# Reading the interface of a minibinder against a DUF4364 family protein

The target is a DUF4364 family protein from Candidatus Bathyarchaeota archaeon.

Target sequence: MIEDISRHGVTILLFLLTQEKVIVSDARRLNIGYSTFYRSLIPLIKMGLIEEEAEGARKAFKLTELGRQVALKLKEIDDMLKTTVKQEV

Starting binder sequence: EPSYNVDEVAHRTWRLLQLPDGLRRFRRLRREVRRSRNLSPSTRAELEEVFRDFDAEIARRARARQ

Here is the predicted structure of the unmutated complex.
């Protein structure tokens, strides 16, 4: 279950903690390819962590309530790892 | 007429590839975009990157079916 979330899926979830929604153009800034962006979303949708915005022409994705809780936990883990793996400048 | 936005084309391509005849529909969309005369060179280059990326995805799916 958790192992179905790709590394790019984690990046998207963390991005959504600071942004209301994500579109594929945003993912490019995160160095995520177009097809990889959508492929990474599949497990997130299946798990109920994100949902598609109901707006017509622009298709955006946002965190669900469960998705926000999971993303916050991932943020905590990410912060812990950055603290223990930090390299000197 | 049709204007082509990079985000819109990428999303349409993803949706098309979910359909049973999605590959045929994608190839038609790509042909229409490539024949369009209403695209800036920078937009055209970005769209070609979209098409290349999805071509790689299609190949990946075909290999996964083995």
């Amino acid at each position: 279950m958790i192992e179905d979330i790709s590394r790019h899926g984690v990046t998207i979830l963390l991005f959504l903690l600071t942004q209301e929604k994500v579109i594929v153009s945003d993912a490019r800034r995160l160095n995520i390819g177009y097809s990889t962006f959508y492929r990474s979303l599949i497990p997130l949708i299946k798990m109920g962590l994100i949902e598609e915005e109901a707006e017509g022409a622009r298709k955006a994705f946002k965190l669900t309530e469960l998705g926000r809780q999971v993303a916050l936990k991932l943020k905590e883990i990410d912060d812990m790892l950055k603290t223990t793996v930090k390299q000197e400048v | 007429e049709p204007s082509y936005n990079v985000d819109e084309v990428a999303h349409r391509t993803w949706r098309l590839l979910q359909l049973p005849d999605g590959l045929r529909r994608f190839r038609r969309l790509r042909r229409e975009v490539r024949r369009s005369r209403n695209l800036s060179p920078s937009t055209r280059a970005e769209l070609e990157e979209v098409f290349r990326d999805f071509d790689a995805e299609i190949a990946r799916r075909a290999r996964a079916r083995q």

Every structure and every change in binding described here is a computational prediction, unconfirmed by measurement.

## Around the target's S35 and R39

W14→E with R60→E in the binder — predicted call: far worse. In the parent, meaning the best design so far, W14 on helix 1 lies against the target's Y38, R39 and I42, while R60 on helix 3 sits beside the like-charged R39. Glutamates might seem good partners for that arginine, but the variant has no reliable bound arrangement. Losing the broad tryptophan ring plausibly outweighs any gain in charge attraction, though the two effects cannot be separated.

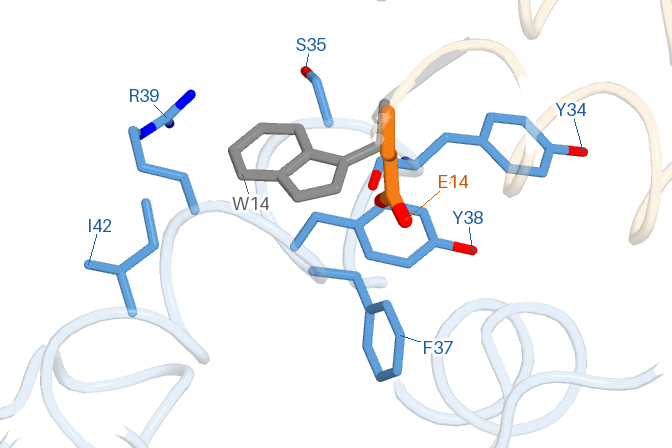
W14→E, laid onto the parent's pose near target Y38, R39 and I42, with the old side chain gray, the new one orange and target residues blue. Throughout, dashed lines are the polar contacts of just the one model drawn; the discussion ignores those that don't recur across predictions.

Introduced into the binder, A10→S and E57→R give a predicted affinity that is compromised. A10 on helix 1 only grazes the target's V24, Y34 and Y38, whereas E57 on helix 3 rests on target S35 and forms a salt bridge with R39. The model cannot place this variant with confidence. Turning an attractive charge pair into a repulsive one is a likely cause, and the more polar serine may contribute.

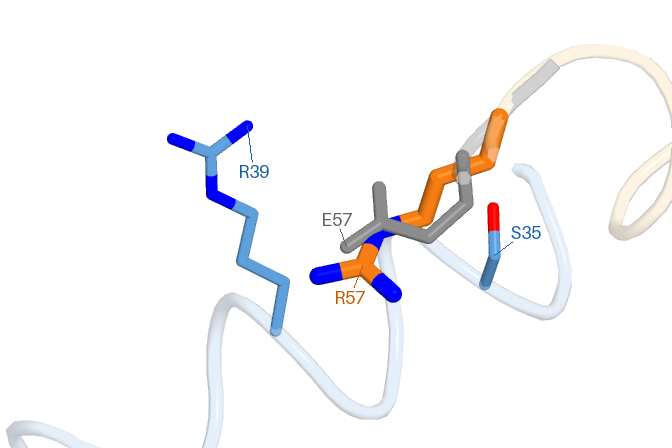
E57→R beside target S35 and R39.

Per the model, D53→L with E57→S probably impairs recognition of the target severely. D53 on helix 3 touches target Y34 and hydrogen-bonds to both the backbone and side chain of S35. A leucine side chain cannot make those bonds, and serine cannot replace E57's salt bridge. No dependable complex emerges, which suggests that this stretch of helix 3 relies on its acidic groups.

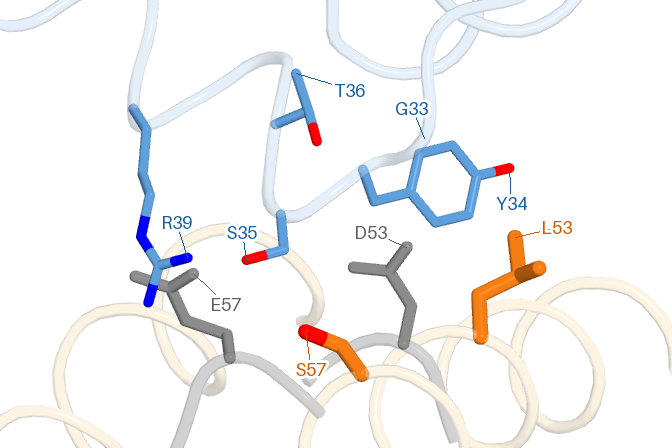
D53→L and E57→S near target Y34, S35 and R39.

## Helix 1 and the target's K59 strand

R15→E with L23→P — predicted call: better. Neither position 15 on helix 1 nor position 23 on helix 2 keeps a consistent contact with the target, before or after, so contacts do not explain the gain. Glutamate may suit the neighborhood of target K59 better than arginine does, and proline may influence the binder's own shape. Both substitutions pass into the new parent.

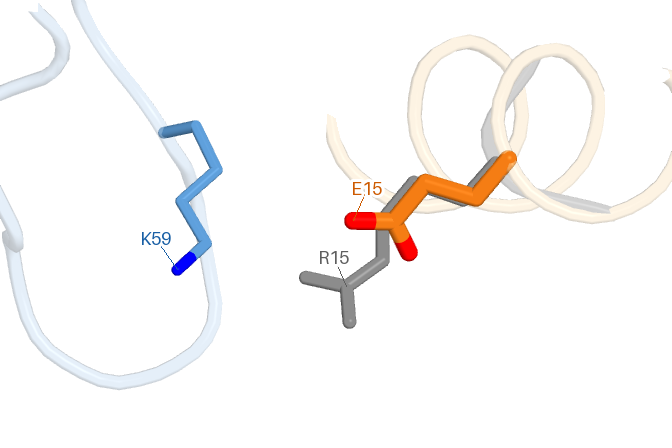
R15→E with target K59.

Introduced into the binder, H11→Q gives a computed affinity that is improved. The histidine on helix 1 lies against target Y38 and K59, with its backbone hydrogen-bonded to Y38. Glutamine lies along target R58 and K59 and hydrogen-bonds to the backbone of A57 and K59. Its flexible amide can both donate and accept hydrogen bonds, which probably suits this exposed backbone. The binder's E15 also gains a salt bridge with K59, and its D7 settles against target S25. Q11 is carried forward.

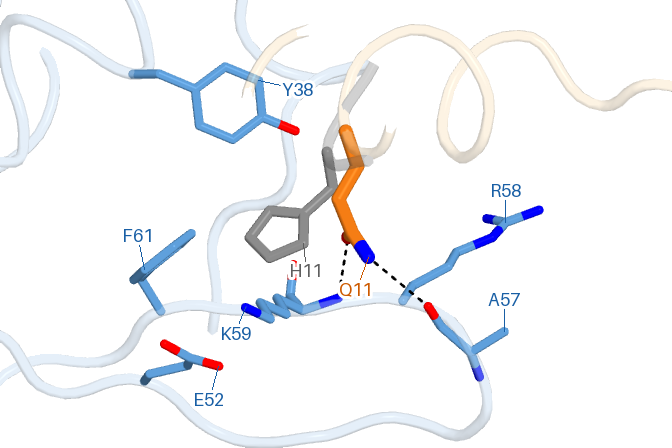
H11→Q among target Y38, A57, R58 and K59.

Per the model, Q11→R with V50→I probably weakens recognition of the target greatly. Arginine still touches target K59 but loses glutamine's bonds to the backbone, and the binder's D7 no longer nestles against S25. On helix 3, isoleucine meets target Y34 as valine does. Position 11 is the likelier source of trouble, since it now brings a positive charge toward target R58 and K59, but the added bulk at 50 is not tested alone.

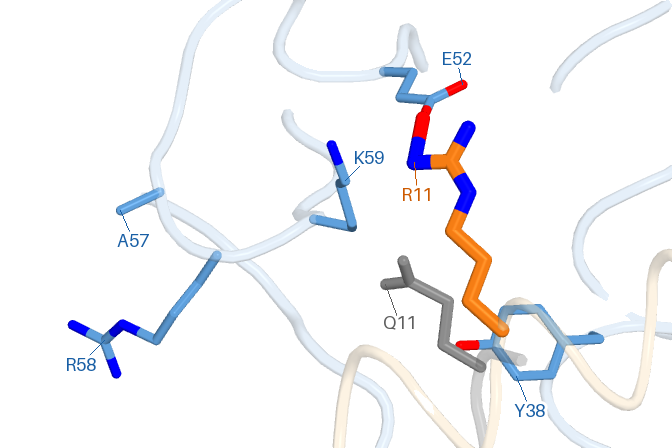
Q11→R near target A57, R58 and K59.

## Around the target's S25, R28 and Y34

E49→R — predicted call: no real difference. E49 on helix 3 forms a salt bridge with target R28, while arginine merely brushes Y34. The binder's nearby E46 picks up packing and a hydrogen bond with Y34, which may compensate. A salt bridge seen in a structure is therefore not necessarily one the design depends on. The parent keeps E49.

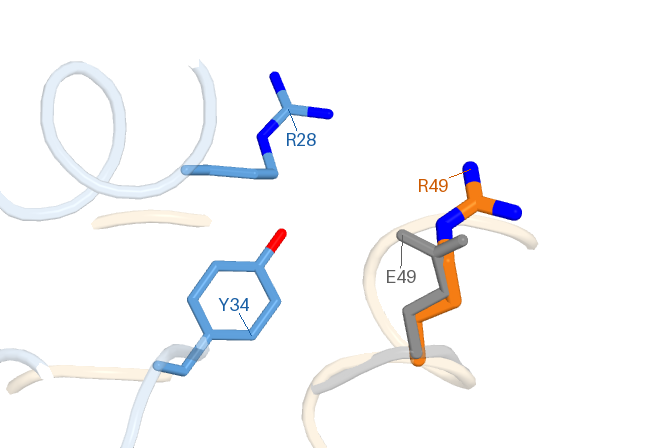
E49→R beside target R28 and Y34.

Introduced into the binder, D7→M and W14→I give an expected affinity that is badly compromised. D7 on helix 1 fits against target V24, S25 and R58, hydrogen-bonds to the backbone and side chain of S25, and pairs with the charge of R58. Methionine offers little of that polar chemistry, and isoleucine covers less surface than tryptophan. The variant finds no convincing placement, and either loss could be responsible.

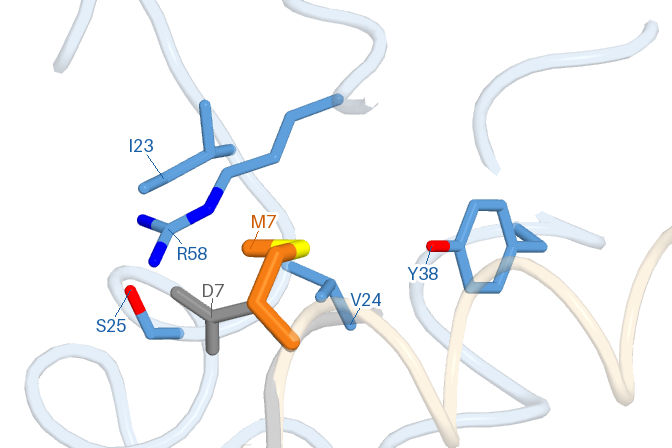
D7→M, laid onto the parent's pose near target V24, S25 and R58.

Per the model, V6→I with E8→N probably enhances recognition of the target. Both sit on helix 1. V6 scarcely reaches target Y34, but isoleucine, one carbon larger, meets both S25 and Y34. E8 only skims target A57 and R58, and asparagine makes no lasting contact. Elsewhere, the binder's F54 gains packing against target Y38, while D7 loses its packing against S25. Better filling at position 6 is a reasonable explanation, although it is not isolated. Both substitutions join the parent.

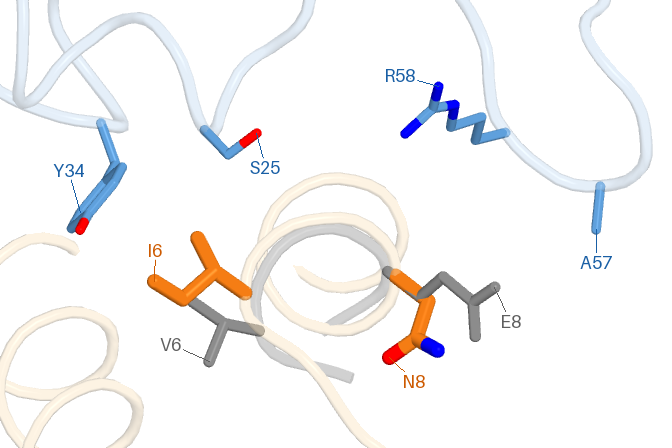
V6→I and E8→N with target S25, Y34, A57 and R58.

## The binder's outer surface and the patch from V24 to Y38

R30→A with A64→L — predicted call: essentially no difference. These positions, on helices 2 and 3 respectively, hold no regular contact with the target in either design. That probably explains why removing a charge and adding a hydrophobic group matter so little. Neither is kept.

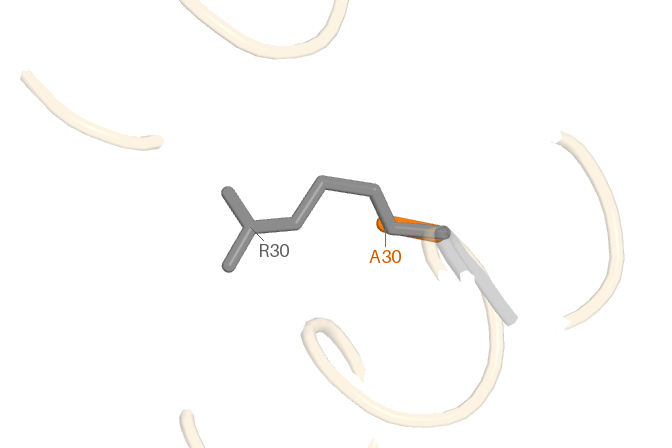
R30→A, with no target residue close enough to draw.

Introduced into the binder, A10→G and Q11→F give a modelled affinity that is sharply reduced. A10 rests on target V24 in the parent, while glycine only grazes Y38. Phenylalanine lies against target Y38 and K59 and keeps the backbone bond to Y38, but its ring cannot reproduce glutamine's bonds to A57 and K59. The effects spread along helix 1: I6 trades target Y34 for V24, and D7 loses its hydrogen bonds to S25. A smaller residue beside a bulkier one may reseat the helix, and glycine also tends to destabilize helices.

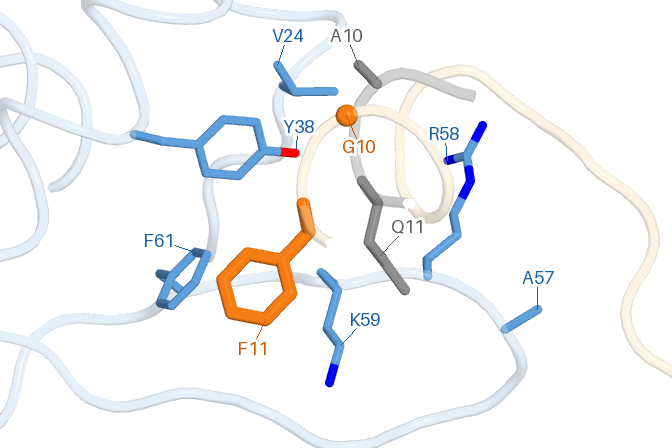
A10→G and Q11→F near target V24, Y38, A57 and K59.

Per the model, N5→T with N38→S probably leaves recognition of the target intact. Both are binder loop positions, and neither the old nor the new residues engage the target steadily. The binder's R60 stops leaning on target R39 at no evident cost, a hint that this contact contributes little. The parent is unchanged.

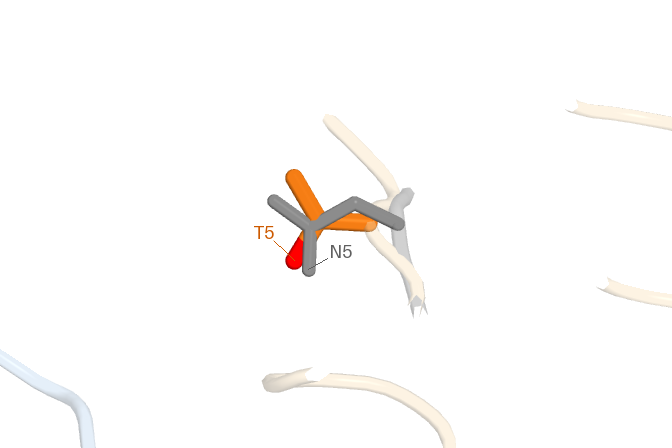
N5→T, with no target residue within drawing distance.

A10→G with D53→E — predicted call: far worse. In the parent, D53 tucks against target G33 and Y34 and hydrogen-bonds to the backbone of Y34 and S35, as well as to the S35 side chain. Glutamate keeps the charge but carries it one carbon farther out, which may spoil that geometry. The model finds no trustworthy complex. Glycine at 10 now appears in two strongly disfavored variants, however, so the loss cannot be assigned to position 53 alone.

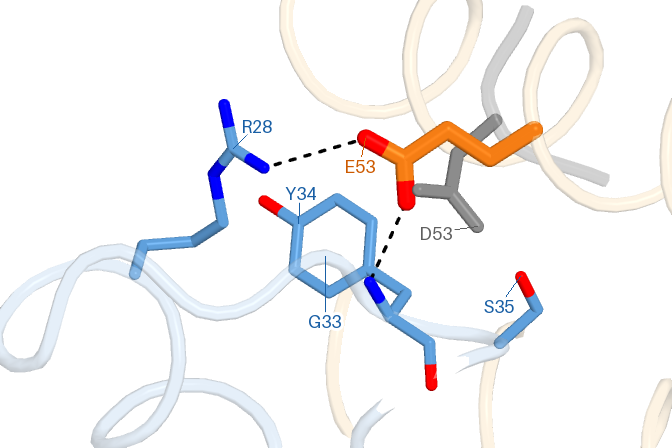
D53→E near target G33, Y34 and S35.

Introduced into the binder, R25→K and S42→E give a predicted affinity that is roughly conserved. The first keeps a positive charge on helix 2, and the second adds a negative one on helix 3. Neither position has a persistent target partner before or after, consistent with the neutral result. Neither substitution is carried forward.

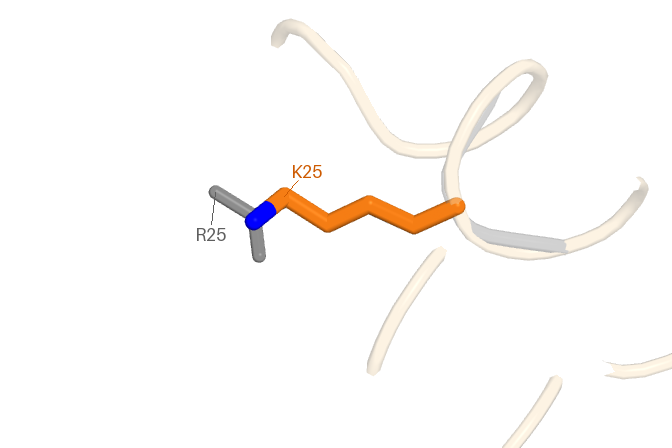
The binder's R25→K, with no target residue near enough to show.

## The two flanks, from R28 to K59

Per the model, I6→Y with Q11→D probably impairs recognition of the target by a wide margin. Tyrosine keeps contact with target S25 but loses isoleucine's contact with Y34. Aspartate hydrogen-bonds to target Y38 and the K59 backbone, yet gives up the bond to A57 and the packing along R58. The ring may be too large for its site, the aspartate too short, or both.

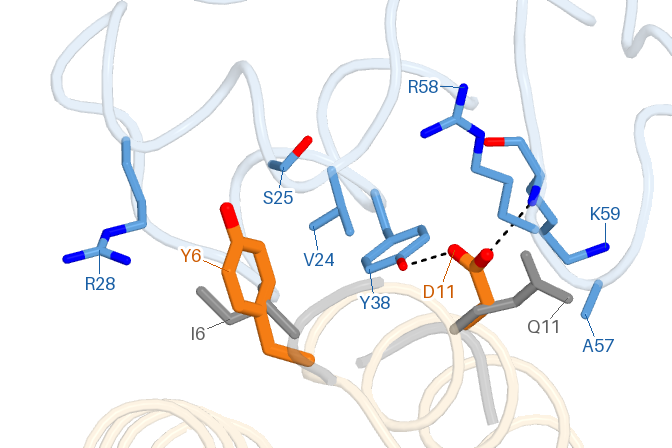
I6→Y and Q11→D with target S25, Y38, A57, R58 and K59.

S3→A with E49→Q — predicted call: no appreciable difference. Position 3 lies in a binder loop without a stable target contact. Glutamine at 49 exchanges the salt bridge to target R28 for packing against Y34. The binder's E46 engages R28 and Y34, and W14 gains contact with target I42, while D53 loses its hydrogen bonds to S35. Gains and losses may balance, and once again the charge at 49 seems dispensable. The parent stays.

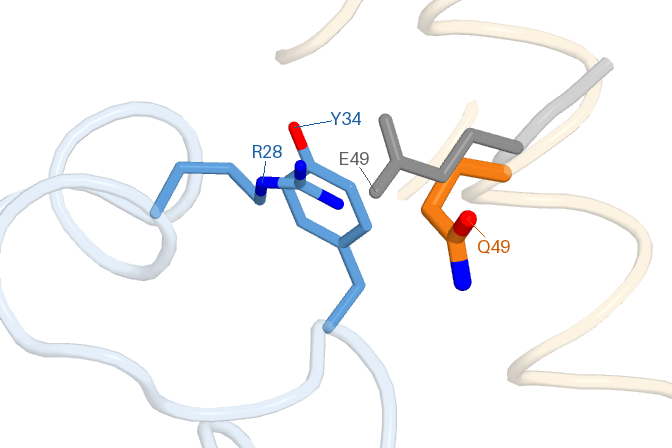
E49→Q beside target R28 and Y34.

Introduced into the binder, Q11→D and R60→F give a computed affinity that is about the same. Aspartate makes the same contacts as it does alongside Y6. Phenylalanine at 60 makes no sustained contact but removes a positive charge from beside target R39, and the binder's A10 and E15 gain packing against Y38 and K59, respectively. D11 can thus be tolerated, which points toward Y6 in the earlier loss, although relief of repulsion at 60 could be masking a cost here. Neither substitution is kept.

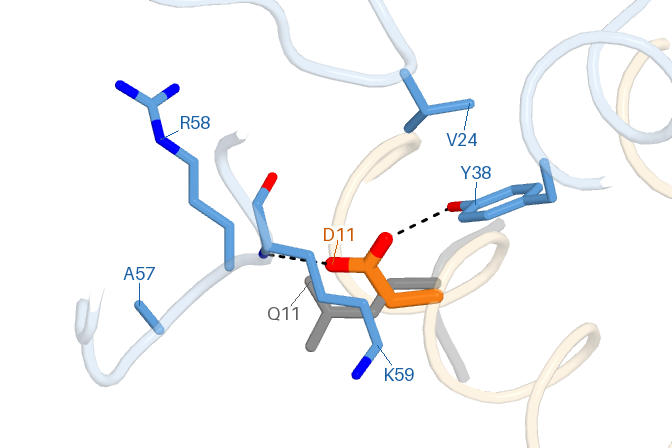
Q11→D near target Y38, A57, R58 and K59.

Per the model, Q11→M with E15→F probably damages recognition of the target heavily. Methionine touches target K59 but makes none of glutamine's hydrogen bonds. Phenylalanine loses E15's salt bridge to K59 and finds no steady partner in its place. The binder's F54 also loses its packing against target Y38. Together these changes suggest that the K59 region favors polar partners over added hydrophobic surface.

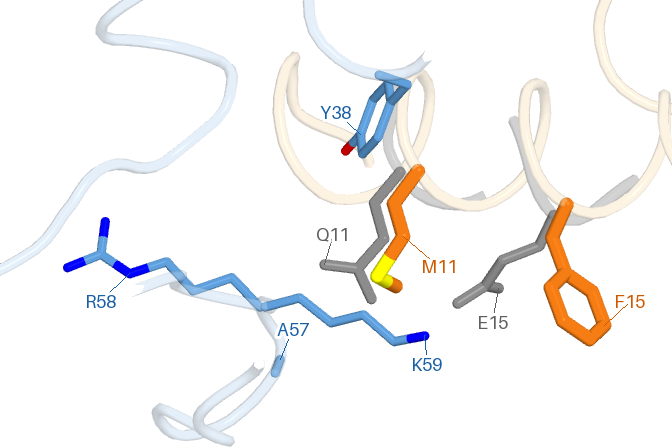
Q11→M and E15→F with target Y38, A57, R58 and K59.

## The whole interface

The best design overall carries V6→I, E8→N, H11→Q, R15→E and L23→P. It is predicted to bind far better than the starting design, and its interface is modelled with confidence.

Final binder sequence: EPSYNIDNVAQRTWELLQLPDGPRRFRRLRREVRRSRNLSPSTRAELEEVFRDFDAEIARRARARQ

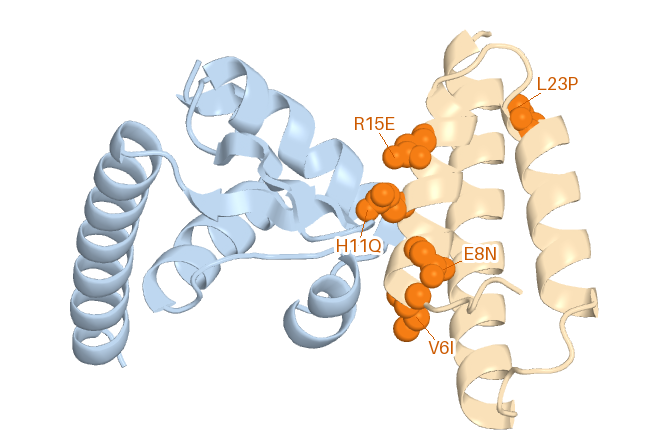
The final complex, with the target pale blue, the binder pale orange and the side chains that differ from the start as orange spheres.

The predictions favor an interface carried by helices 1 and 3. On helix 1, the clearest preference is for glutamine at 11, whose amide bonds to the target's backbone at A57 and K59; it is the only gain traced to a single substitution. Paired substitutions also support a medium-sized hydrophobic residue at 6 against target Y34, aspartate at 7 for S25 and R58, alanine at 10 against V24, tryptophan at 14 over Y38 and R39, and glutamate at 15 facing K59.

On helix 3, the favored design keeps a short acidic side chain at 53 beside the target's Y34 and S35, and glutamate at 57 opposite R39. The binder's V50 and F54 supply hydrophobic packing around target Y34, though F54 is never varied. Position 49 is more permissive, as are most of the tested positions away from the target.

The predictions argue against positive charges at 11 or 57, hydrophobic replacements for the polar contacts at 7, 11, 15 and 53, glycine at 10, a bulky ring at 6, a longer acid at 53, and loss of the tryptophan at 14. Each of these warnings comes from a variant with two substitutions, so the individual costs remain inferences.